Scientist: The target is an antibiotic biosynthesis monooxygenase from Alphaproteobacteria: MTKHTIETVIFRLNDGVSQQEFAKLAHSINDFVAKRDGFIARRLSSSDDGLWIEHVEWATHDAAMAAAAAIENEPGLEPVMKAIDGATLKMHHTALEVSVN

The starting nanobody, numbered sequentially along its chain, is: ELQLVESGGGLVQAGGSLTVSCAASGRTIFIQIMGWSRQAPGKERELVAGIDKDGDTYYADSVKGRFTISRDNAKNTLYLQMNSLKPEDTAMYYCAADFDGSPPGVSTSDYDYWGQGTQVTVSG

Backbone model:
Amino acid sequence: MTKHTIETVIFRLNDGVSQQEFAKLAHSINDFVAKRDGFIARRLSSSDDGLWIEHVEWATHDAAMAAAAAIENEPGLEPVMKAIDGATLKMHHTALEVSVN
Amino acid sequence: ELQLVESGGGLVQAGGSLTVSCAASGRTIFIQIMGWSRQAPGKERELVAGIDKDGDTYYADSVKGRFTISRDNAKNTLYLQMNSLKPEDTAMYYCAADFDGSPPGVSTSDYDYWGQGTQVTVSG
């Protein structure tokens, strides 16, 4: 049985982008991921000091990789991508080992 | 689409120096690791150097002390400075990148994106 893949993205914003403004921009990614084969869940959170963490659950590693390739060409995402300080962005893909609800 | 384009290869005498460059374009924001590999005729592709976003580096033993990898994030450009070149350094040199920061970046299998290569030939 293939374990789900967790995509974790950690980043900070460029100067001049507020937490509130970015949260609105980040909704644009919901429509994209919801269309992708293998998408399960997305959680985006932040700290008061401006750290952002994206957690996306995918059914398979291949589904996560396909989405990462496709998002590059997705129209309408330029504003959210430009808001992110790319030098701070860290991304990991890990196997889901434990889950509880 | 992420593209990697190498340049700066050429013919150089043994003991000489050469710098090769790799320009990254596309959605480079997702790049977590970058590296240089090489492939000589009849040999397997070998990762010779790697660098992550924190500036932590890897070097293969065969090039350690002679080669220096560096990265200019503002220009999205990767460099390999090669000093004290030997005929056995002759190879096609490939730029590599990956969006996943979890692998240590010490093997060619850690990289999903590759350039077309630039030839380095060391004579003498």
């Amino acid at each position: 049985m293939t374990k789900h893949t967790i995509e974790t993205v950690i980043f900070r914003l460029n100067d001049g982008v507020s937490q509130q403004e970015f949260a609105k921009l980040a909704h644009s990614i919901n429509d994209f991921v919801a269309k992708r084969d293998g998408f399960i869940a997305r959680r985006l959170s932040s700290s008061d000091d401006g750290l952002w963490i994206e957690h996306v659950e995918w059914a398979t590693h291949d589904a996560a990789m396909a989405a990462a390739a496709a998002i590059e060409n997705e129209p309408g995402l330029e504003p959210v991508m430009k808001a992110i300080d790319g030098a701070t962005l860290k991304m990991h893909h890990t196997a889901l080992e434990v889950s509880v609800n | 689409e992420l593209q990697l384009v190498e340049s700066g290869g050429g013919l150089v005498q043994a003991g000489g120096s050469l710098t090769v460059s790799c320009a990254a374009s596309g959605r480079t924001i997702f790049i977590q690791i970058m590296g240089w590999s090489r492939q000589a005729p009849g040999k397997e592709r070998e990762l010779v150097a790697g660098i992550d976003k924190d500036g932590d580096t890897y070097y293969a033993d065969s090039v350690k002390g002679r080669f220096t990898i560096s990265r200019d994030n503002a220009k999205n450009t990767l460099y390999l400075q090669m000093n004290s070149l030997k005929p056995e350094d002759t190879a096609m040199y490939y730029c590599a990148a990956d969006f996943d920061g979890s692998p240590p970046g010490v093997s060619t299998s850690d990289y999903d994106y590759w350039g077309q290569g630039t030839q380095v030939t060391v004579s003498g």

All structures and binding effects here are computed predictions, not measurements.

In the binder's CDR1, Ile29 rests against target Ile84, Gly86 and Leu89, and Phe30 against target Ile71, Met81, Leu89 and Met91. Does it attach better after Ile29→Phe + Phe30→Tyr?

Colleague: No, it is predicted to attach far less well, so the starting design remains our template, the best so far. No reliable pose emerges. A larger ring and an added hydroxyl may fit this hydrophobic patch poorly.

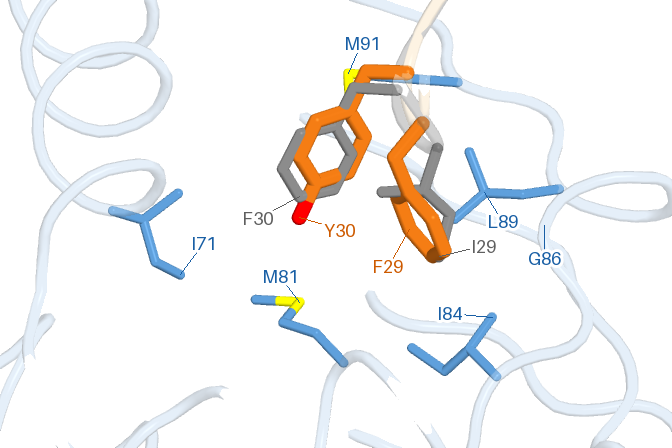
Ile29→Phe + Phe30→Tyr near target Ile71, Met81, Leu89 and Met91, with old side chains gray, new ones orange and target residues blue. Here and below, any dashes link polar atoms that lie close in one sampled model; the discussion ignores those that don't recur across predictions.

Scientist: Asp54 in CDR2 forms a salt bridge with target Lys90, and Gly101 in CDR3 hydrogen-bonds with target Met91, backbone to backbone. Is Asp54→Thr + Gly101→Ala a better, worse or equivalent binder?

Colleague: A worse binder, by prediction, with no dependable placement. Threonine lacks the charge for the bridge, and alanine may restrict a backbone shape that glycine allows.

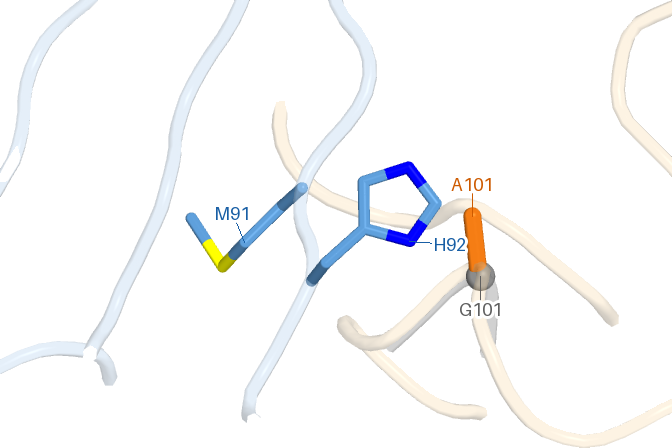
Gly101→Ala beside target Met91 and His92.

Scientist: In CDR3, Phe99 grazes target Met91, while Asp100 lies against target His93 and hydrogen-bonds to its backbone. Is Phe99→Tyr + Asp100→Thr predicted to strengthen or weaken binding?

Colleague: To weaken it greatly. The pose is uncertain, but threonine may fail to replace aspartate as a hydrogen-bond acceptor, or tyrosine may lack room.

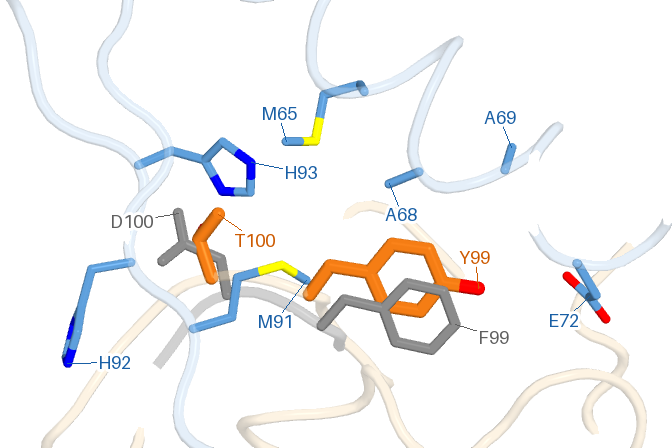
Phe99→Tyr + Asp100→Thr near target Met65, Met91 and His93.

Scientist: Arg27 in CDR1 touches and hydrogen-bonds with target Glu72, while Asp98 in CDR3 has no lasting target contact. True or false: Arg27→His + Asp98→Thr strengthens binding.

Colleague: True, predicted binding improves, and this becomes the template. His27 still touches Glu72, without arginine's hydrogen bonds, and Thr98 makes no stable contact. These contacts don't explain the gain.

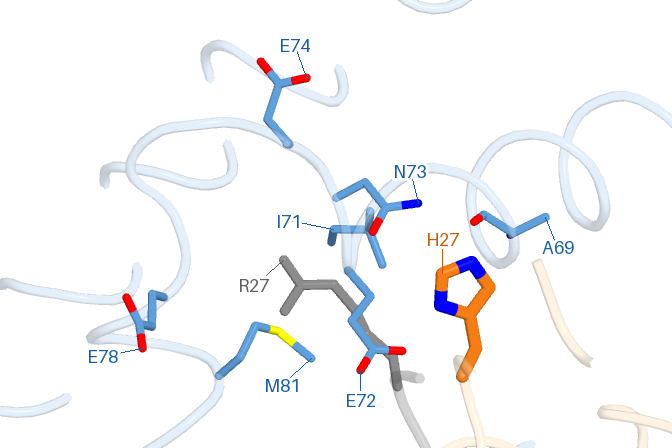
Arg27→His near target Ala69, Ile71 and Glu72.

Scientist: Binder Phe99 now brushes target Met65, Ala68, Ala69, Met91 and His93, and Asp100 still bonds to that histidine's backbone. How does Phe99→Met + Asp100→His compare with the template?

Colleague: It is predicted to bind more weakly. Met99 makes only glancing contacts, and His100 lies against Met65 instead of His93. Binder Gln32 loses its hydrogen bond to target Leu89, and binder Ser102 loses those to target His92 and His93, suggesting a looser hold along that strand.

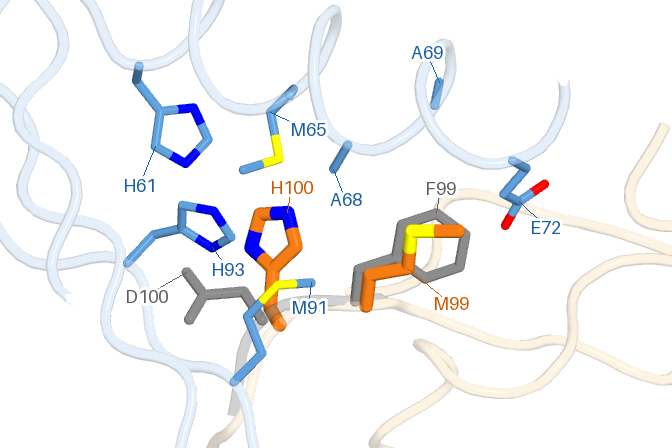
Phe99→Met + Asp100→His near target Met65, Met91 and His93.

Scientist: I'm considering ordering Phe30→Tyr + Asp54→Lys, which alters the ring in the target's hydrophobic patch and the partner of its Lys90. Does it bind better or worse?

Colleague: Much worse in the prediction, without a trustworthy pose. Lysine probably repels Lys90, and tyrosine's hydroxyl may be costly to bury.

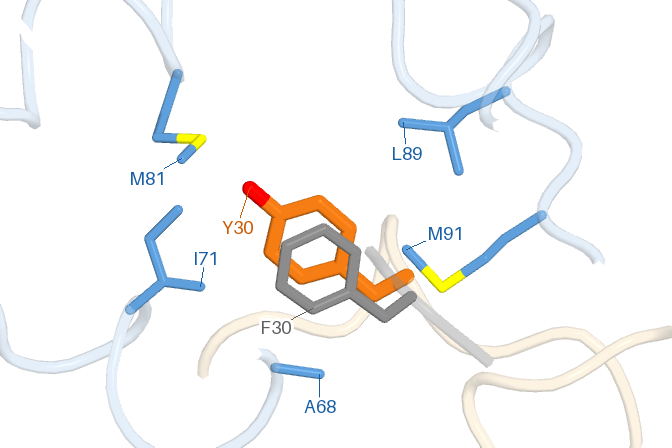
Phe30→Tyr among target Ile71, Met81, Leu89 and Met91.

Scientist: Binder Phe99 has only those light contacts, and Asp112, also in CDR3, grazes target Met65. Does the binder attach better after Phe99→Ile + Asp112→His?

Colleague: Yes, it is predicted to attach far better, and this variant becomes the template. Ile99 nestles against target Met65, Met91 and His93, His112 just reaches target His61, and binder Phe30 gains contact with target Ala68. A compact, branched hydrophobic side chain plausibly fits here better than a ring, though removing the charge at 112 could also contribute.

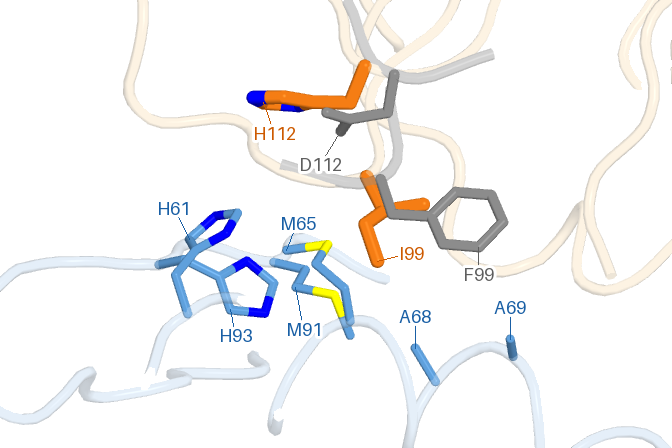
Phe99→Ile + Asp112→His near target His61, Met65, Met91 and His93.

Scientist: Binder His27 now meets target Ala68, Ala69 and Glu72, hydrogen-bonding to the glutamate, and Ile99 has the packing you describe. Should His27→Arg + Ile99→Phe strengthen or weaken binding?

Colleague: It is predicted to weaken it sharply. Arg27 bonds to the backbone of target Ile71, Glu72 and Glu74, but Phe99 rests only against target Ala68, which binder Phe30 loses. The added hydrogen bonds apparently cannot replace the lost packing, and keeping binder Thr98 and His112 is not enough.

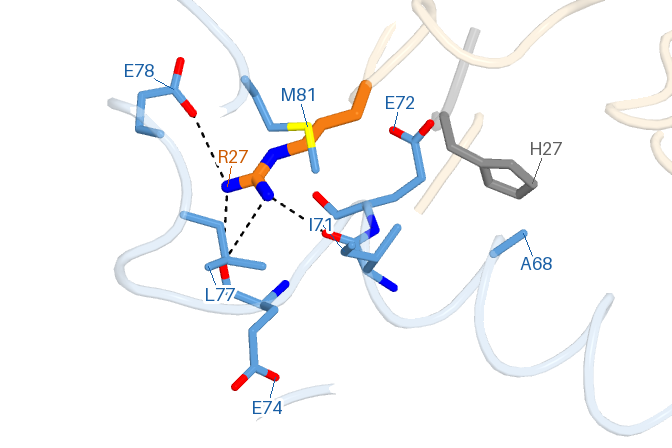
His27→Arg near target Ile71, Glu72, Glu74 and Met81.

Scientist: Binder Phe30 occupies the hydrophobic patch, and Asp100 holds the backbone of target His93. True or false: Phe30→Gln + Asp100→Tyr strengthens binding.

Colleague: False; computed binding gets much weaker, and the binder has no clear placement. Polar glutamine likely suits the patch poorly, while bulky tyrosine may be unable to reproduce aspartate's hydrogen bond.

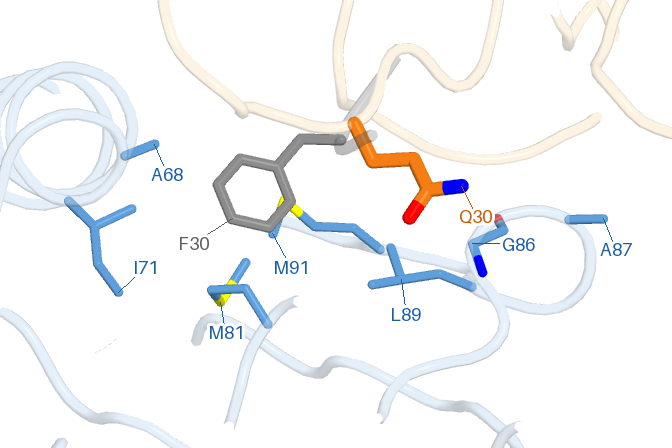
Phe30→Gln, laid onto the template's pose, near target Ile71, Met81, Leu89 and Met91.

Scientist: Binder Ile99 sits against target Met65, Met91 and His93, and Ser102 in CDR3 hydrogen-bonds to target His92 through both backbone and side chain. How does Ile99→Asn + Ser102→His compare?

Colleague: As modelled, it binds far more weakly than the template. Both new residues merely skim the target, and the His92 bonds disappear. Asparagine is probably too polar for the methionines, and histidine may be too large for serine's place.

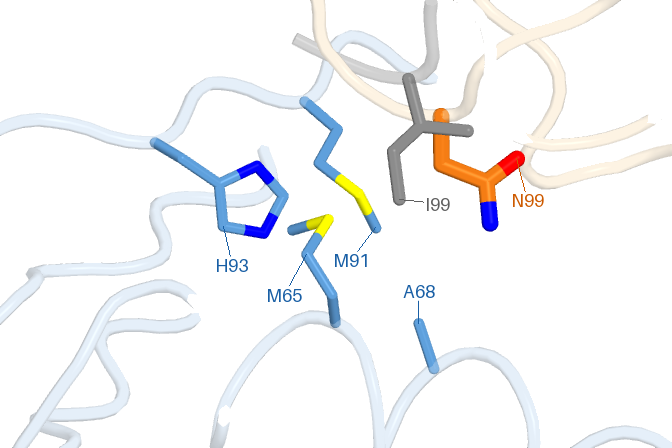
Ile99→Asn near target Met65, Ala68, Met91 and His93.

Scientist: Gly26 in CDR1 brushes target Glu72, and binder Ser102 has those two bonds to target His92. If I order Gly26→Asn + Ser102→Asn, should I expect better or worse?

Colleague: Worse; predicted binding drops. Asn26 still only brushes Glu72. Asn102 leans on His92 and bonds to the backbone of target His93 instead, while binder Glu1 and His27 each lose a bond to Glu72. Serine's short hydroxyl may suit His92 better, but either swap could be responsible.

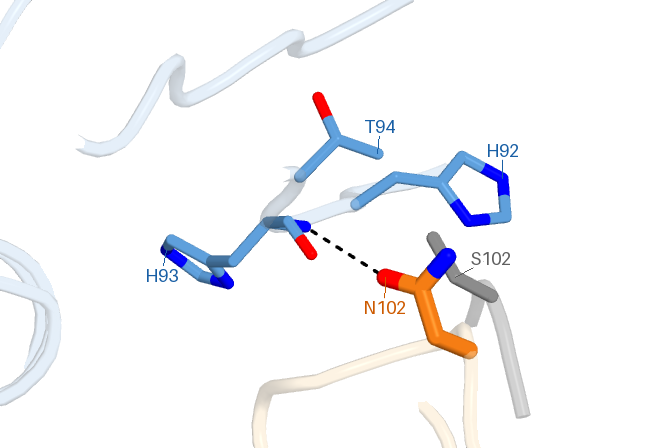
Ser102→Asn beside target His92, His93 and Thr94.

Scientist: Lys53 in CDR2 hydrogen-bonds to the backbone of target Gly86 and Leu89, and binder Ile99 contacts target Met65, Met91 and His93. Does Lys53→Trp + Ile99→Tyr attach better?

Colleague: No, it is expected to attach far less well, and no convincing pose appears. Tryptophan probably cannot reach both carbonyls as lysine does, and tyrosine may be too bulky at 99.

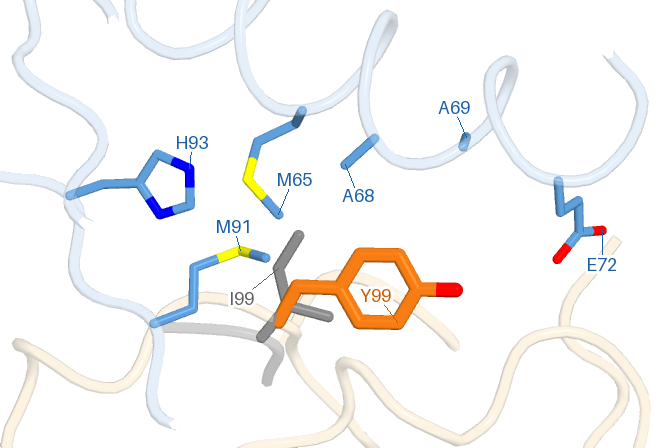
Ile99→Tyr near target Met65, Ala68, Met91 and His93.

Scientist: Evaluate Phe30→Leu + Gly101→Ile, replacing the ring in the hydrophobic patch and the glycine paired with target Met91: better, worse or equivalent?

Colleague: A far worse binder in the prediction, with its position unresolved. Leucine is hydrophobic but may fill the patch less fully, and isoleucine could obstruct the close approach of the two backbones.

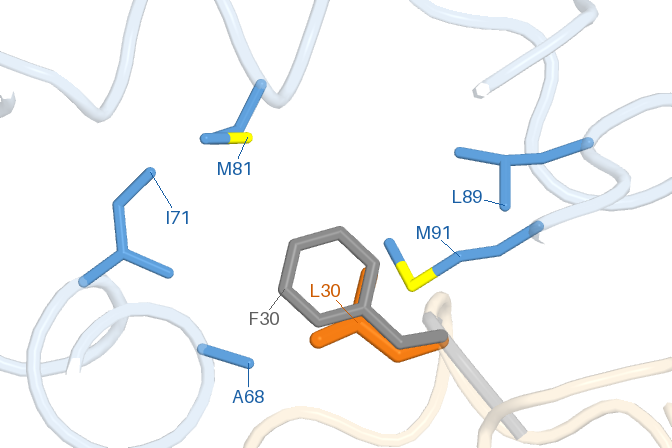
Phe30→Leu among target Ile71, Met81, Leu89 and Met91.

Scientist: Binder Gly26 lightly touches target Glu72, and Asp54 pairs with target Lys90. Is Gly26→Ala + Asp54→Arg predicted to strengthen or weaken binding?

Colleague: To weaken it greatly. Neither new residue keeps a stable target contact, and binder His27 loses its hydrogen bonds to Glu72. Reversing the charge opposite Lys90 is a likely cause, though alanine may also disturb CDR1.

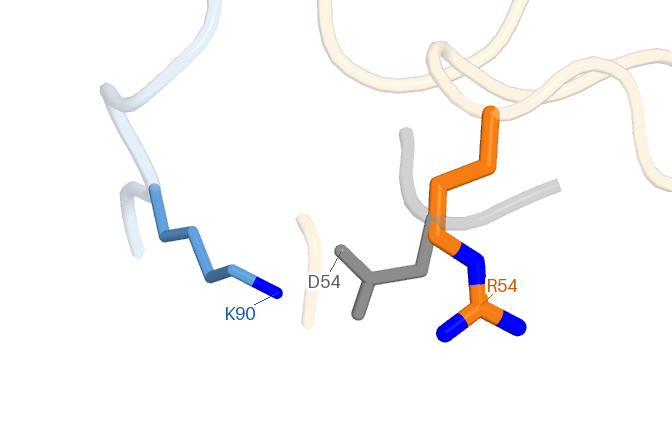
Asp54→Arg with target Lys90.

Scientist: Phe30→Pro + Asp100→Asn changes the residues facing the hydrophobic patch and target His93. True or false: it strengthens binding.

Colleague: False; modelled binding gets far weaker, with no credible pose. Proline removes the aromatic surface and may bend CDR1, which leaves the effect of the milder asparagine swap unclear.

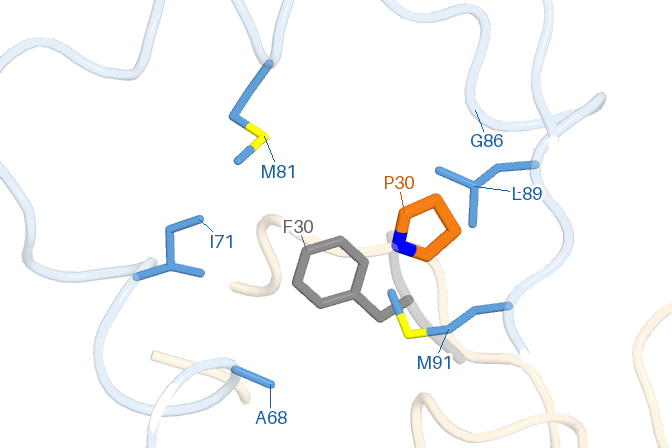
Phe30→Pro near target Ile71, Met81, Leu89 and Met91.

Scientist: Binder His27 contacts target Ala68, Ala69 and Glu72, and Ile29 touches target Gly86 and Leu89. How does His27→Leu + Ile29→Val compare with the template?

Colleague: It is computed to bind more weakly. Leu27 touches Ala69 and Glu72 without hydrogen bonds, Val29 reaches only Gly86, and binder Phe30 loses Ala68. Lost polarity at 27 and shorter reach at 29 could both matter.

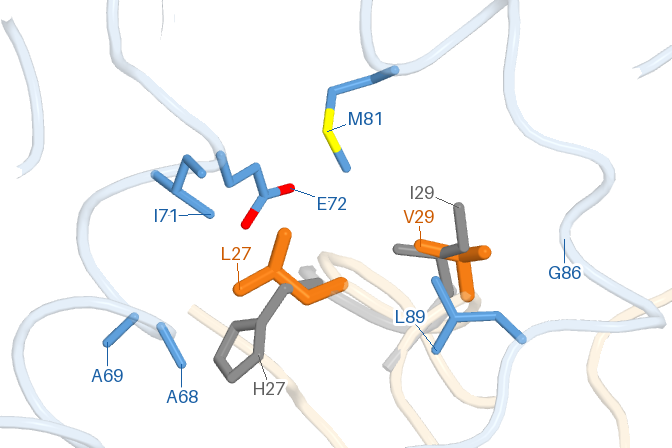
His27→Leu + Ile29→Val near target Ala69, Glu72, Gly86 and Leu89.

Scientist: I might order Gly26→Glu + Ile99→Pro, replacing the glycine beside target Glu72 and the isoleucine against target Met65, Met91 and His93. Better or worse?

Colleague: Far worse; predicted binding drops steeply. Pro99 keeps only Met65, and Glu26 hardly contacts Glu72. Proline may distort CDR3 as well as shrinking its packing, and the two glutamates may repel.

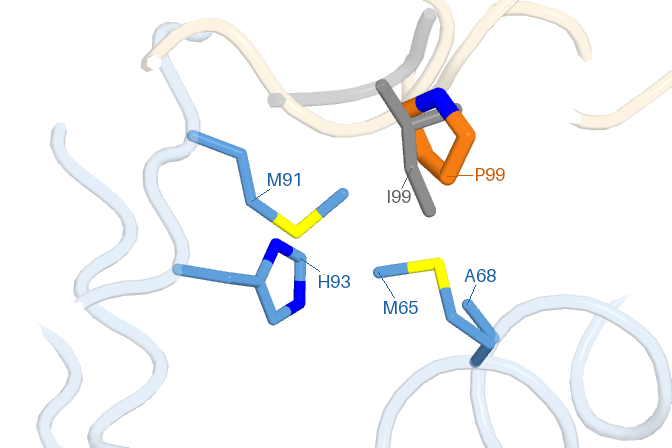
Ile99→Pro near target Met65, Met91 and His93.

Scientist: Which design comes out best overall?

Colleague: The one carrying Arg27→His + Asp98→Thr + Phe99→Ile + Asp112→His. It is predicted to bind far better than the start, with moderate confidence in its interface: ELQLVESGGGLVQAGGSLTVSCAASGHTIFIQIMGWSRQAPGKERELVAGIDKDGDTYYADSVKGRFTISRDNAKNTLYLQMNSLKPEDTAMYYCAATIDGSPPGVSTSDYHYWGQGTQVTVSG

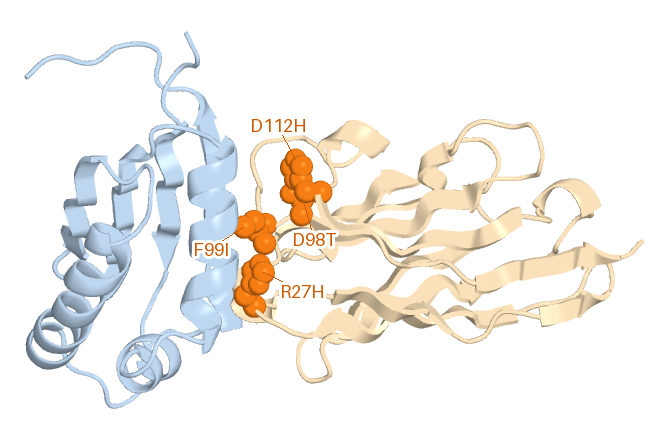
The whole final complex, with the target pale blue, the binder pale orange and side chains that differ from the start as orange spheres.

Scientist: What does this target want from a binder?

Colleague: The swaps all come in pairs, so individual preferences are inferences. The predictions favor well-fitted hydrophobic side chains: Phe30 in the target's Ile71, Met81, Leu89 and Met91 patch, Ile29 beside it, and branched Ile99 against target Met65, Met91 and His93.

Around these, they favor binder His27 at target Glu72, Lys53 at the target's backbone carbonyls, and acidic Asp54 opposite target Lys90. Binder Gln32, Asp100 and the small Gly101 and Ser102 supply hydrogen bonds along the target from Leu89 to His93.

They disfavor variants with a positive charge at binder position 54, a polar or smaller residue at 30, a replacement for aspartate at 100, or added bulk at 26, 101 or 102. At 99, the predictions suggest avoiding aromatic rings, polar side chains and proline.